# Tuning a minibinder against a DUF5640 domain-containing protein

Target sequence: MMKNYLQYIVISFFVIVFTSCKNPAEKNKIMGNWRSEDKKTGLKITAKEFTLDEGEDPIAESYFVKGDTIFTSYEGAQPYTKFAVKDLTDKSMTLVYPDSTTVTFVR

Starting binder sequence: SLSKERGMMKLRRMVKRLRKNAASMSEEERRQRRQEIRQFAQQIEREHDLTEEERQQLRNVVARM

Predicted structure:
């Protein structure tokens, strides 16, 4: 009599499992003011802008996040500059630069 | 010297800075900044073996100034 309920439970359970996919680098978790561990680099990330301060006149760039990667652009146009995000916590993250070097930022 | 990837990052920022600030610059300042951009792009090409795709990207960045 109740075979239909068991089928619905299995389907519902399957849907729940699919919604538990790994999240990308979360945009609101990376937003803020960061400083490199050697203190030479500042990084400000807002809802719309990504600004590296390497001791010269810094310039804000637009950005988006896809997977674990921050894509920055010059006026929204390609080519993008890509920074992979590793080891993201509330207080720390490591960016992998396009030349594969890394910088760890803290706050 | 910078890696080619870091050089390209700097070049993009130089071009964006020129474009963002051009209205507040004298013609002499704009000319000087354009020359600095061209010279830095030439330096990247001298210091690195660029693929054809990378050369096209470099040209595209410079063309936007």
């Amino acid at each position: 009599m109740m075979k239909n309920y068991l089928q619905y439970i299995v389907i519902s359970f399957f849907v729940i499992v699919f919604t538990s996919c790994k999240n990308p680098a979360e945009k609101n978790k990376i937003m803020g003011n960061w400083r490199s561990e050697d203190k030479k680099t500042g990084l400000k990330i807002t809802a719309k802008e990504f600004t590296l301060d390497e001791g010269e006149d810094p310039i804000a760039e637009s950005y988006f996040v896809k997977g674990d990667t921050i894509f920055t652009s010059y006026e929204g146009a390609q080519p993008y500059t890509k920074f992979a995000v590793k080891d993201l916590t509330d207080k720390s993250m490591t960016l992998v630069y396009p030349d594969s070097t890394t910088v760890t930022f803290v706050r | 010297s910078l890696s080619k990837e870091r050089g390209m990052m700097k070049l993009r920022r130089m071009v964006k800075r020129l474009r963002k600030n051009a209205a507040s610059m004298s013609e002499e300042e704009r000319r000087q900044r354009r020359q600095e951009i061209r010279q830095f792009a030439q330096q990247i090409e001298r210091e690195h073996d660029l693929t054809e795709e990378e050369r096209q990207q470099l040209r595209n960045v410079v063309a936007r100034m």

The target was a DUF5640 domain-containing protein from Sphingobacteriaceae. Its site combined strand residues, including T81, F83 and Y97, with loops carrying acidic side chains (E54, E56, D57, E75, D99) and more hydrophobic ones (I59, Y74, P79, P98). The 65-residue binder met this surface mainly through helix 1, with some help from helix 3.

All structures and outcomes here came from computation, and none was measured in an experiment. Each round changed the best design so far, called the parent, and was judged against it.

## Round 1: E5N/R13H

Both changes lay in helix 1, where binder E5 rested on target P98 and D99, and binder R13 only grazed target L52, E54 and I59. With E5N/R13H, predicted binding ranked far below the parent's. The variant could not be placed on the target with confidence, and this round could not separate the two changes.

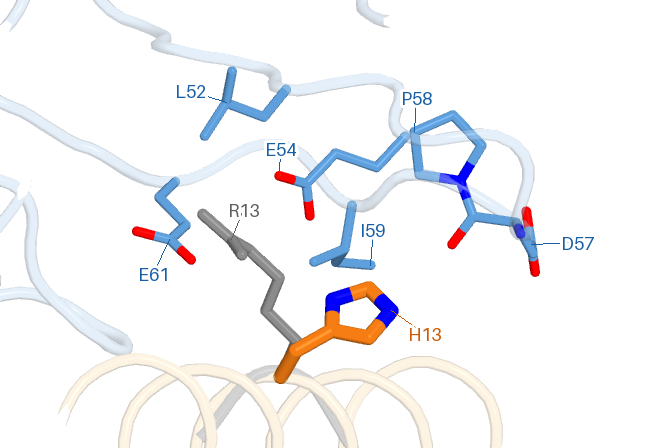
R13H is shown with the variant laid onto the parent's pose, the old side chain gray, the new one orange, and target residues including L52, E54 and I59 blue. Here and below, any dashes link polar atoms that lie close in one sampled model; some don't hold up in repeat predictions, and the text doesn't count them.

## Round 2: R6I

Binder R6, in helix 1, lay against target Y97, formed a salt bridge with D99 and hydrogen-bonded to T101. The predicted outcome for R6I was a loss relative to the parent. Isoleucine kept only a packing contact with target D99, and probably suffered because it offered neither a charge nor a side-chain hydrogen bond.

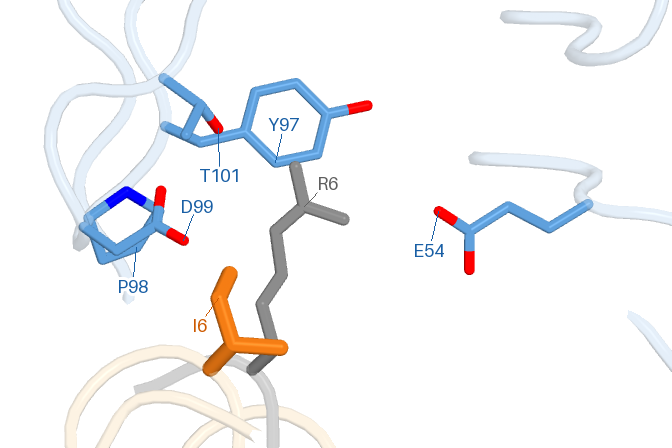
R6I is shown with target Y97, D99 and T101.

## Round 3: R13G

This change removed the side chain of binder R13, which brushed target L52, E54 and I59. The R13G variant showed greatly reduced binding in the prediction, with no reliable pose. Such light contacts did not explain the loss. Glycine may have destabilized the helix, or positive charge may have mattered near the acidic loops, which would also fit the histidine in round 1.

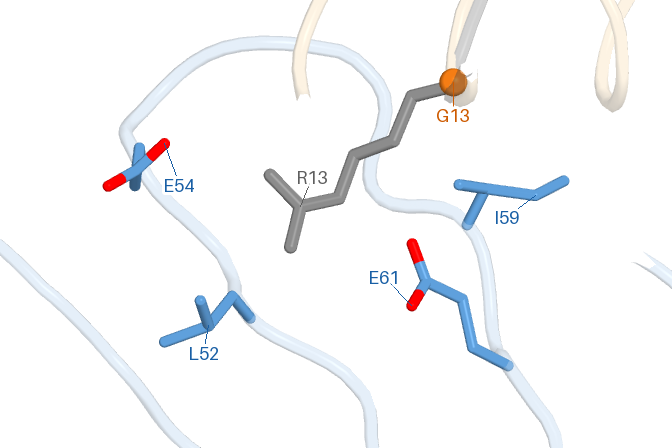
R13G is laid onto the parent's pose beside target L52, E54, I59 and E61.

## Round 4: M9F

Binder M9, in helix 1, nestled against target T81, F83, Y97 and P98. When M9F was made, computed binding went down. Phenylalanine touched the same residues, and salt bridges appeared elsewhere, but hydrogen bonds were lost from binder S3 to target D99 and from binder K16 to the backbone of target A60. The rigid ring may have fitted less comfortably than flexible methionine.

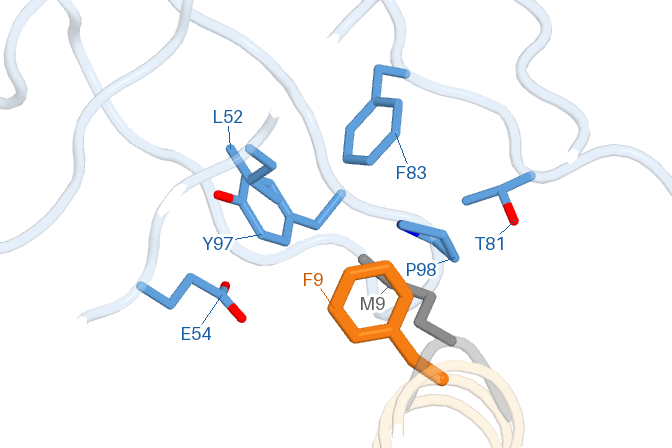
M9F is shown with target T81, F83, Y97 and P98.

## Round 5: R6L/R64I

Binder R6 engaged target Y97, D99 and T101, while binder R64, in helix 3, paired with target E75. Following R6L/R64I, predicted binding was sharply reduced, and no trustworthy pose emerged. Removing salt bridges in both helices was a plausible cause, although neither change could be assigned its share.

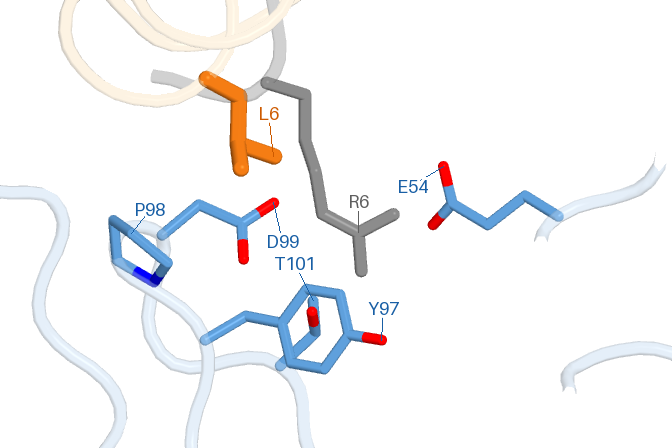
R6L is shown with target Y97, D99 and T101.

## Round 6: R6N

Here a short, polar asparagine replaced binder R6 beside target Y97, D99 and T101. With R6N, the binder was predicted to rank far below the parent, and its placement became uncertain. Polarity alone was apparently no substitute for arginine's reach and charge.

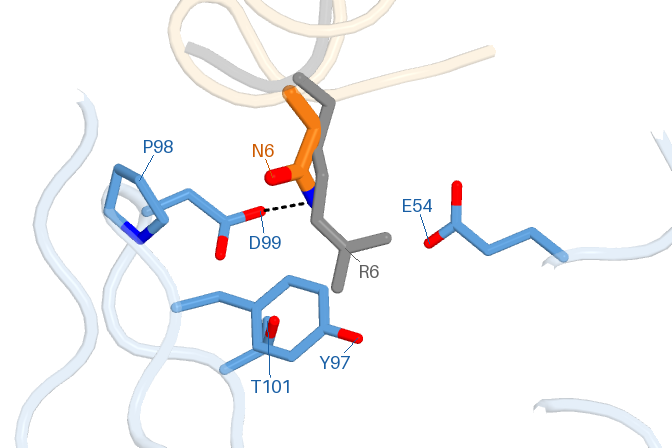
R6N is shown with target E54, Y97, D99 and T101.

## Round 7: E5F

Binder E5 touched target P98 and D99, putting one acidic residue beside another. The computed outcome for E5F was a large gain, and this variant became the parent.

Phenylalanine kept those contacts and also reached target F83 and Y97. It probably helped by adding aromatic packing while removing charge repulsion. The pose shifted as well: binder R6 and R12 formed salt bridges with target E54 and E61, respectively, while R6 gave up its hydrogen bond to target T101.

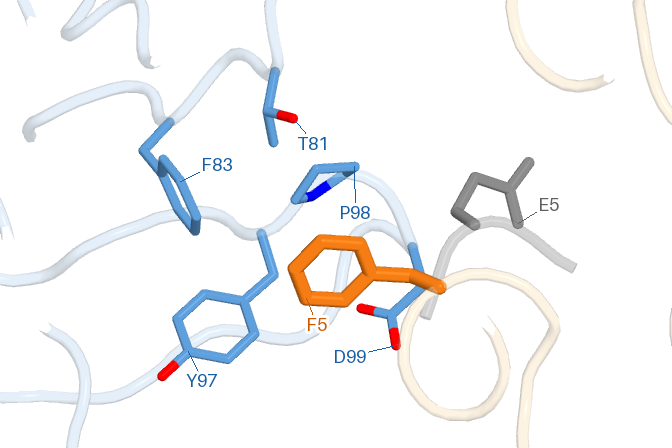
E5F is shown with target F83, Y97, P98 and D99.

## Round 8: R12M

Binder R12, midway along helix 1, paired with target E61 and leaned on Y74. The R12M variant showed improved binding in the prediction and was carried forward.

Methionine lay against both I59 and Y74 of the target, and binder R13 and K16 also gained contact with I59. A flexible, nonpolar chain seemed to suit this patch well enough to outweigh the lost salt bridge.

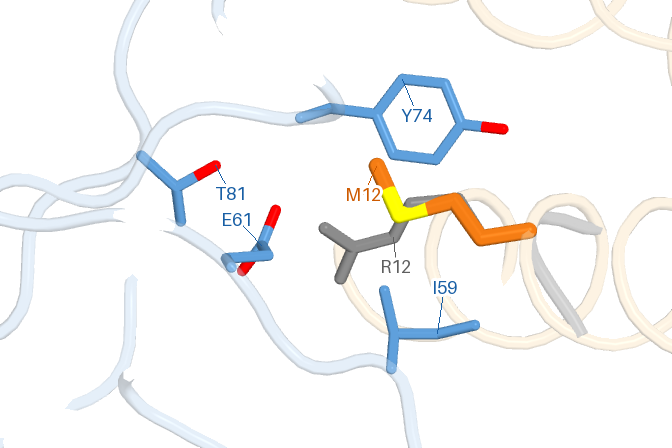
R12M is shown with target I59, E61 and Y74.

## Round 9: K16R

Binder K16, in helix 1, ran alongside target D57 and I59 and hydrogen-bonded to the backbone of P58. When K16R was made, modelled binding fell steeply.

Arginine retained only the I59 contact, although binder R13 and R17 picked up new ones. Because the charge was preserved, lysine's slimmer shape and hydrogen-bond geometry were probably what this position needed.

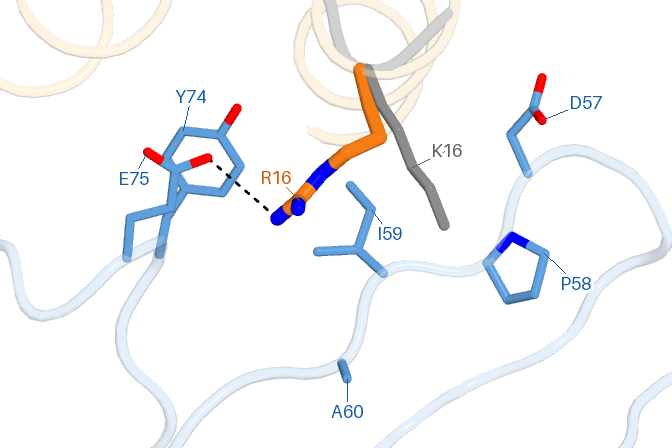
K16R is shown with target D57, P58 and I59.

## Round 10: K16W/R64E

Binder K16 held the target loop from D57 to I59, while binder R64 rested on target Y74 and formed a salt bridge with E75. Following K16W/R64E, predicted binding was greatly reduced.

In a shifted pose, tryptophan touched target I59, Y74 and E75 without the backbone hydrogen bond, and binder E64 made no lasting contact. Either change could have caused the decline.

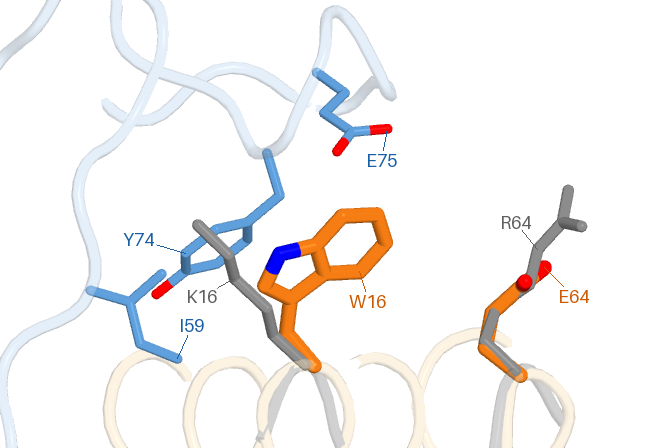
K16W/R64E is shown with the old binder laid onto the new pose, beside target I59, Y74 and E75.

## Round 11: R64E

This round reversed only the charge of binder R64, next to target Y74 and E75. With R64E, expected binding ranked far below the parent's.

Glutamate scarcely reached either residue, and binder Q56 and N60 lost their contacts with target P79 and Q78, respectively. Repulsion from target E75 likely loosened helix 3. Since R64E was so costly alone, round 10 revealed little about tryptophan.

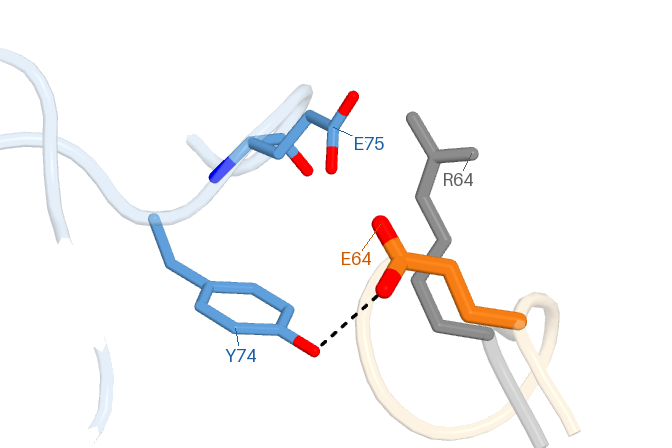
R64E is shown with target Y74 and E75.

## Round 12: M12Y

Binder M12 spanned target I59 and Y74. The predicted outcome for M12Y was a large loss. Tyrosine touched only Y74, and binder K16 traded its hold on target D57 and P58 for E61 and Y74. The bulky ring may have both fitted poorly and displaced the lysine one helical turn away.

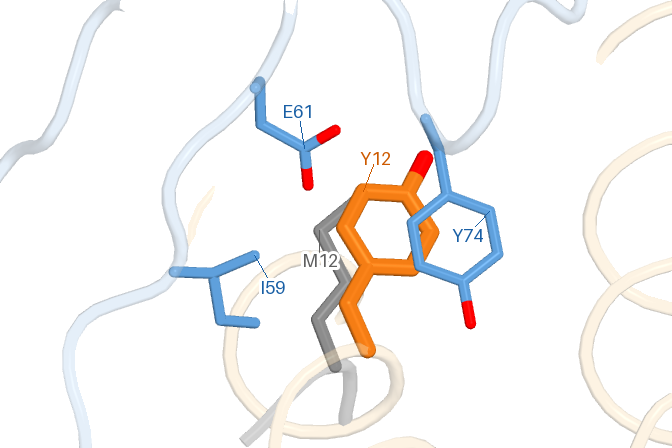
M12Y is shown with target I59, E61 and Y74.

## Round 13: F5L

In this parent, binder F5 covered target T81, F83, Y97, P98 and D99. The F5L variant showed much weaker computed binding and yielded no dependable pose. Leucine is also hydrophobic, so the patch probably required the broad, flat face of a ring.

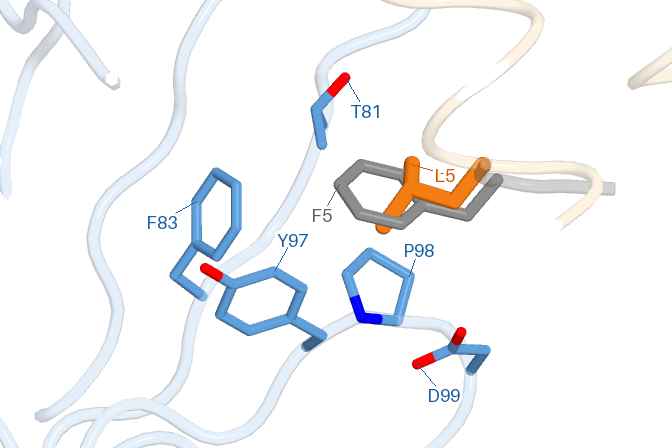
F5L is shown with target T81, F83, Y97, P98 and D99.

## Round 14: E54D/Q57M

Both changes lay in helix 3. The binder's own E54 had no stable contact with the target, while binder Q57 touched target P79 and hydrogen-bonded to T81. When E54D/Q57M was made, predicted binding went up, and both changes entered the parent.

Binder D54 still made no stable contact, and methionine stayed on target P79 without the hydrogen bond. The contacts did not account for the gain.

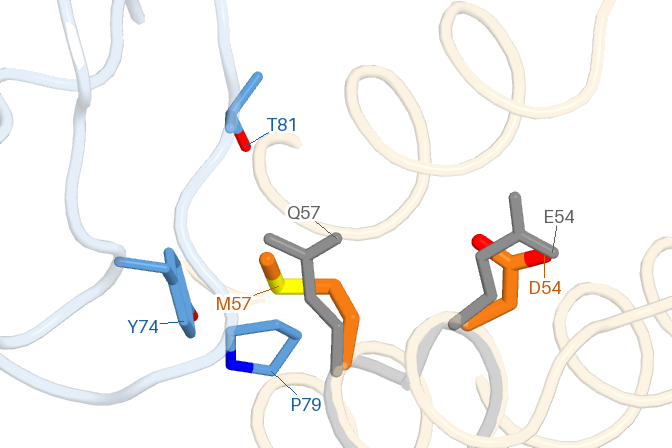
E54D/Q57M is shown with target Y74, P79 and T81.

## Round 15: R6F

Binder R6 now bridged target E54 and D99 while lying against Y97. Following R6F, modelled binding was reduced. The ring preserved contact with Y97 but could form neither salt bridge. As with the earlier replacements here, the missing positive charge was a likely cause.

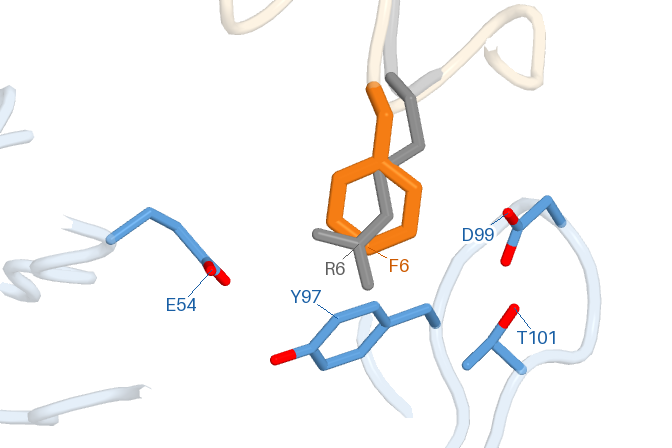
R6F is shown with target E54, Y97 and D99.

## Round 16: K16I/R64V

Branched hydrophobic residues replaced binder K16, which touched target D57, P58 and I59, and binder R64, which touched target Y74 and E75. With K16I/R64V, the binder was predicted to rank far below the parent.

Isoleucine met target I59 and Y74 but lacked the backbone hydrogen bond, and valine found no consistent partner. Binder R19 also lost its salt bridge to target E75. The missing polar contacts probably mattered, though the two changes could not be weighed separately.

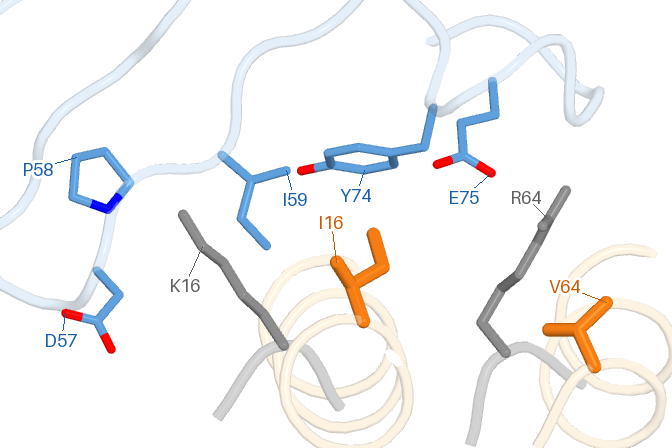
K16I/R64V is shown with target D57, P58, I59, Y74 and E75.

## Round 17: F5E/M12N

Binder F5 occupied the patch around target F83 and Y97, and binder M12 covered target I59 and Y74. The computed outcome for F5E/M12N was a large loss.

The pose moved, glutamate reached only target P98 and D99, and asparagine merely skimmed target P79 and T81. This was consistent with rounds 7 and 8, which had suggested that both positions benefited from nonpolar packing.

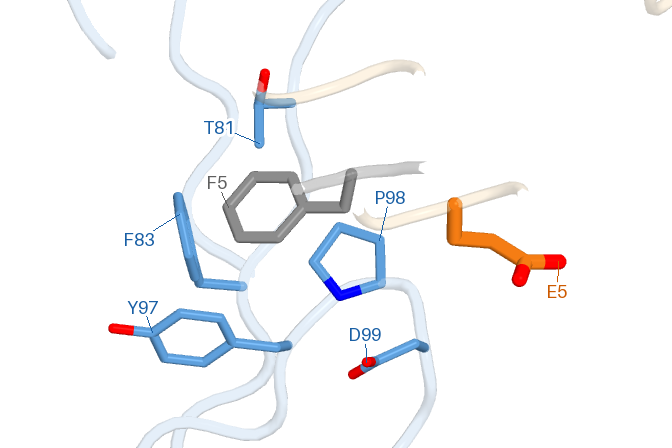
F5E is shown with target F83, Y97, P98 and D99.

## Round 18: F5Y

This change added a hydroxyl to binder F5, which sat against target T81, F83, Y97, P98 and D99. The F5Y variant showed essentially unchanged predicted binding, so the parent was kept. Tyrosine made the same contacts, supporting the idea that the aromatic ring was the important feature.

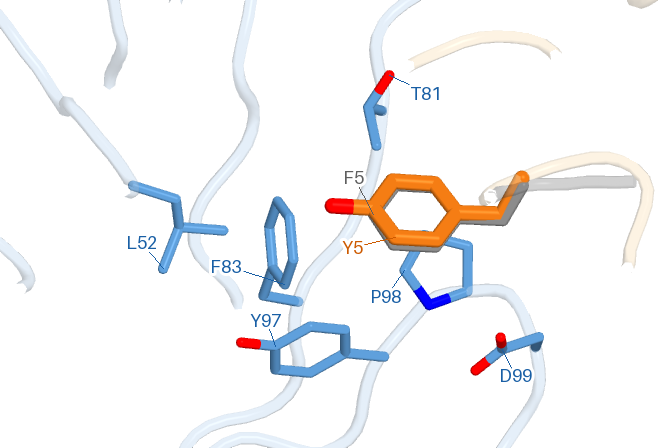
F5Y is shown with target T81, F83, Y97, P98 and D99.

## Round 19: M57Q

Binder M57, resting on target P79, was returned to glutamine. When M57Q was made, predicted binding stayed about level, and the parent remained in place. Glutamine also rested on P79, so methionine appeared dispensable. That pointed indirectly to binder E54D as the source of the gain in round 14, for reasons the contacts did not reveal.

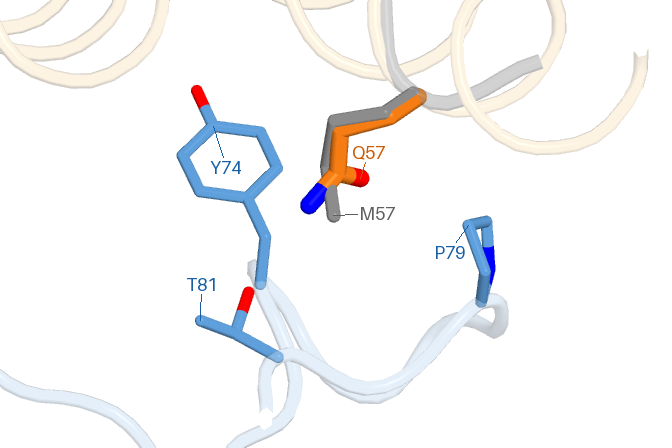
M57Q is shown with target Y74, P79 and T81.

## The resulting design

The best design overall was: SLSKFRGMMKLMRMVKRLRKNAASMSEEERRQRRQEIRQFAQQIEREHDLTEEDRQMLRNVVARM

It carried E5F/R12M/E54D/Q57M and ranked far above the starting design in predicted binding, with a confidently modelled interface.

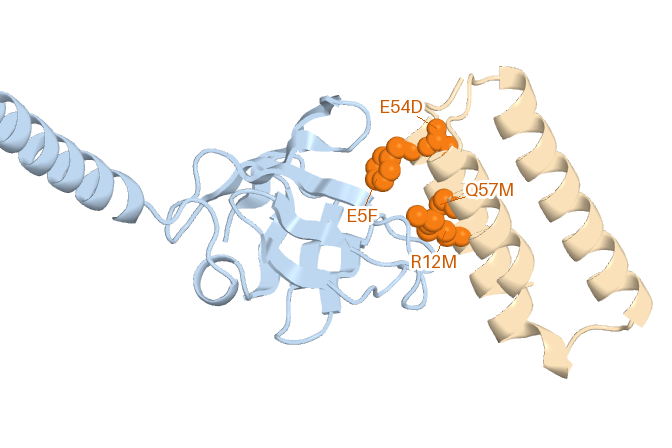
The whole final complex is shown with the target pale blue, the binder pale orange, and side chains that differ from the start as orange spheres.

## What this target wants from a binder

The predictions favored two well-fitted packing residues on helix 1. Binder position 5 needed an aromatic ring, phenylalanine or tyrosine, against target F83, Y97 and P98. Position 12 did best with methionine across target I59 and Y74. Methionine was also preferred to phenylalanine at binder position 9.

Around these, the predictions favored positive side chains facing the acidic loops: binder R6 between target E54 and D99, binder R13 near target D57 and I59, binder K16 at the backbone of target P58, and binder R64 beside target Y74 and E75. Binder position 57 accepted either methionine or glutamine on target P79, and aspartate at binder position 54 seemed worth keeping.

The changes to avoid, by these predictions, were neutral residues at binder position 6, glycine at 13, a negative charge at 64, loss of the ring at 5, and a bulky ring at 9 or 12. Even arginine in place of binder K16 was strongly disfavored, suggesting that each side chain had to match the site in shape as well as charge.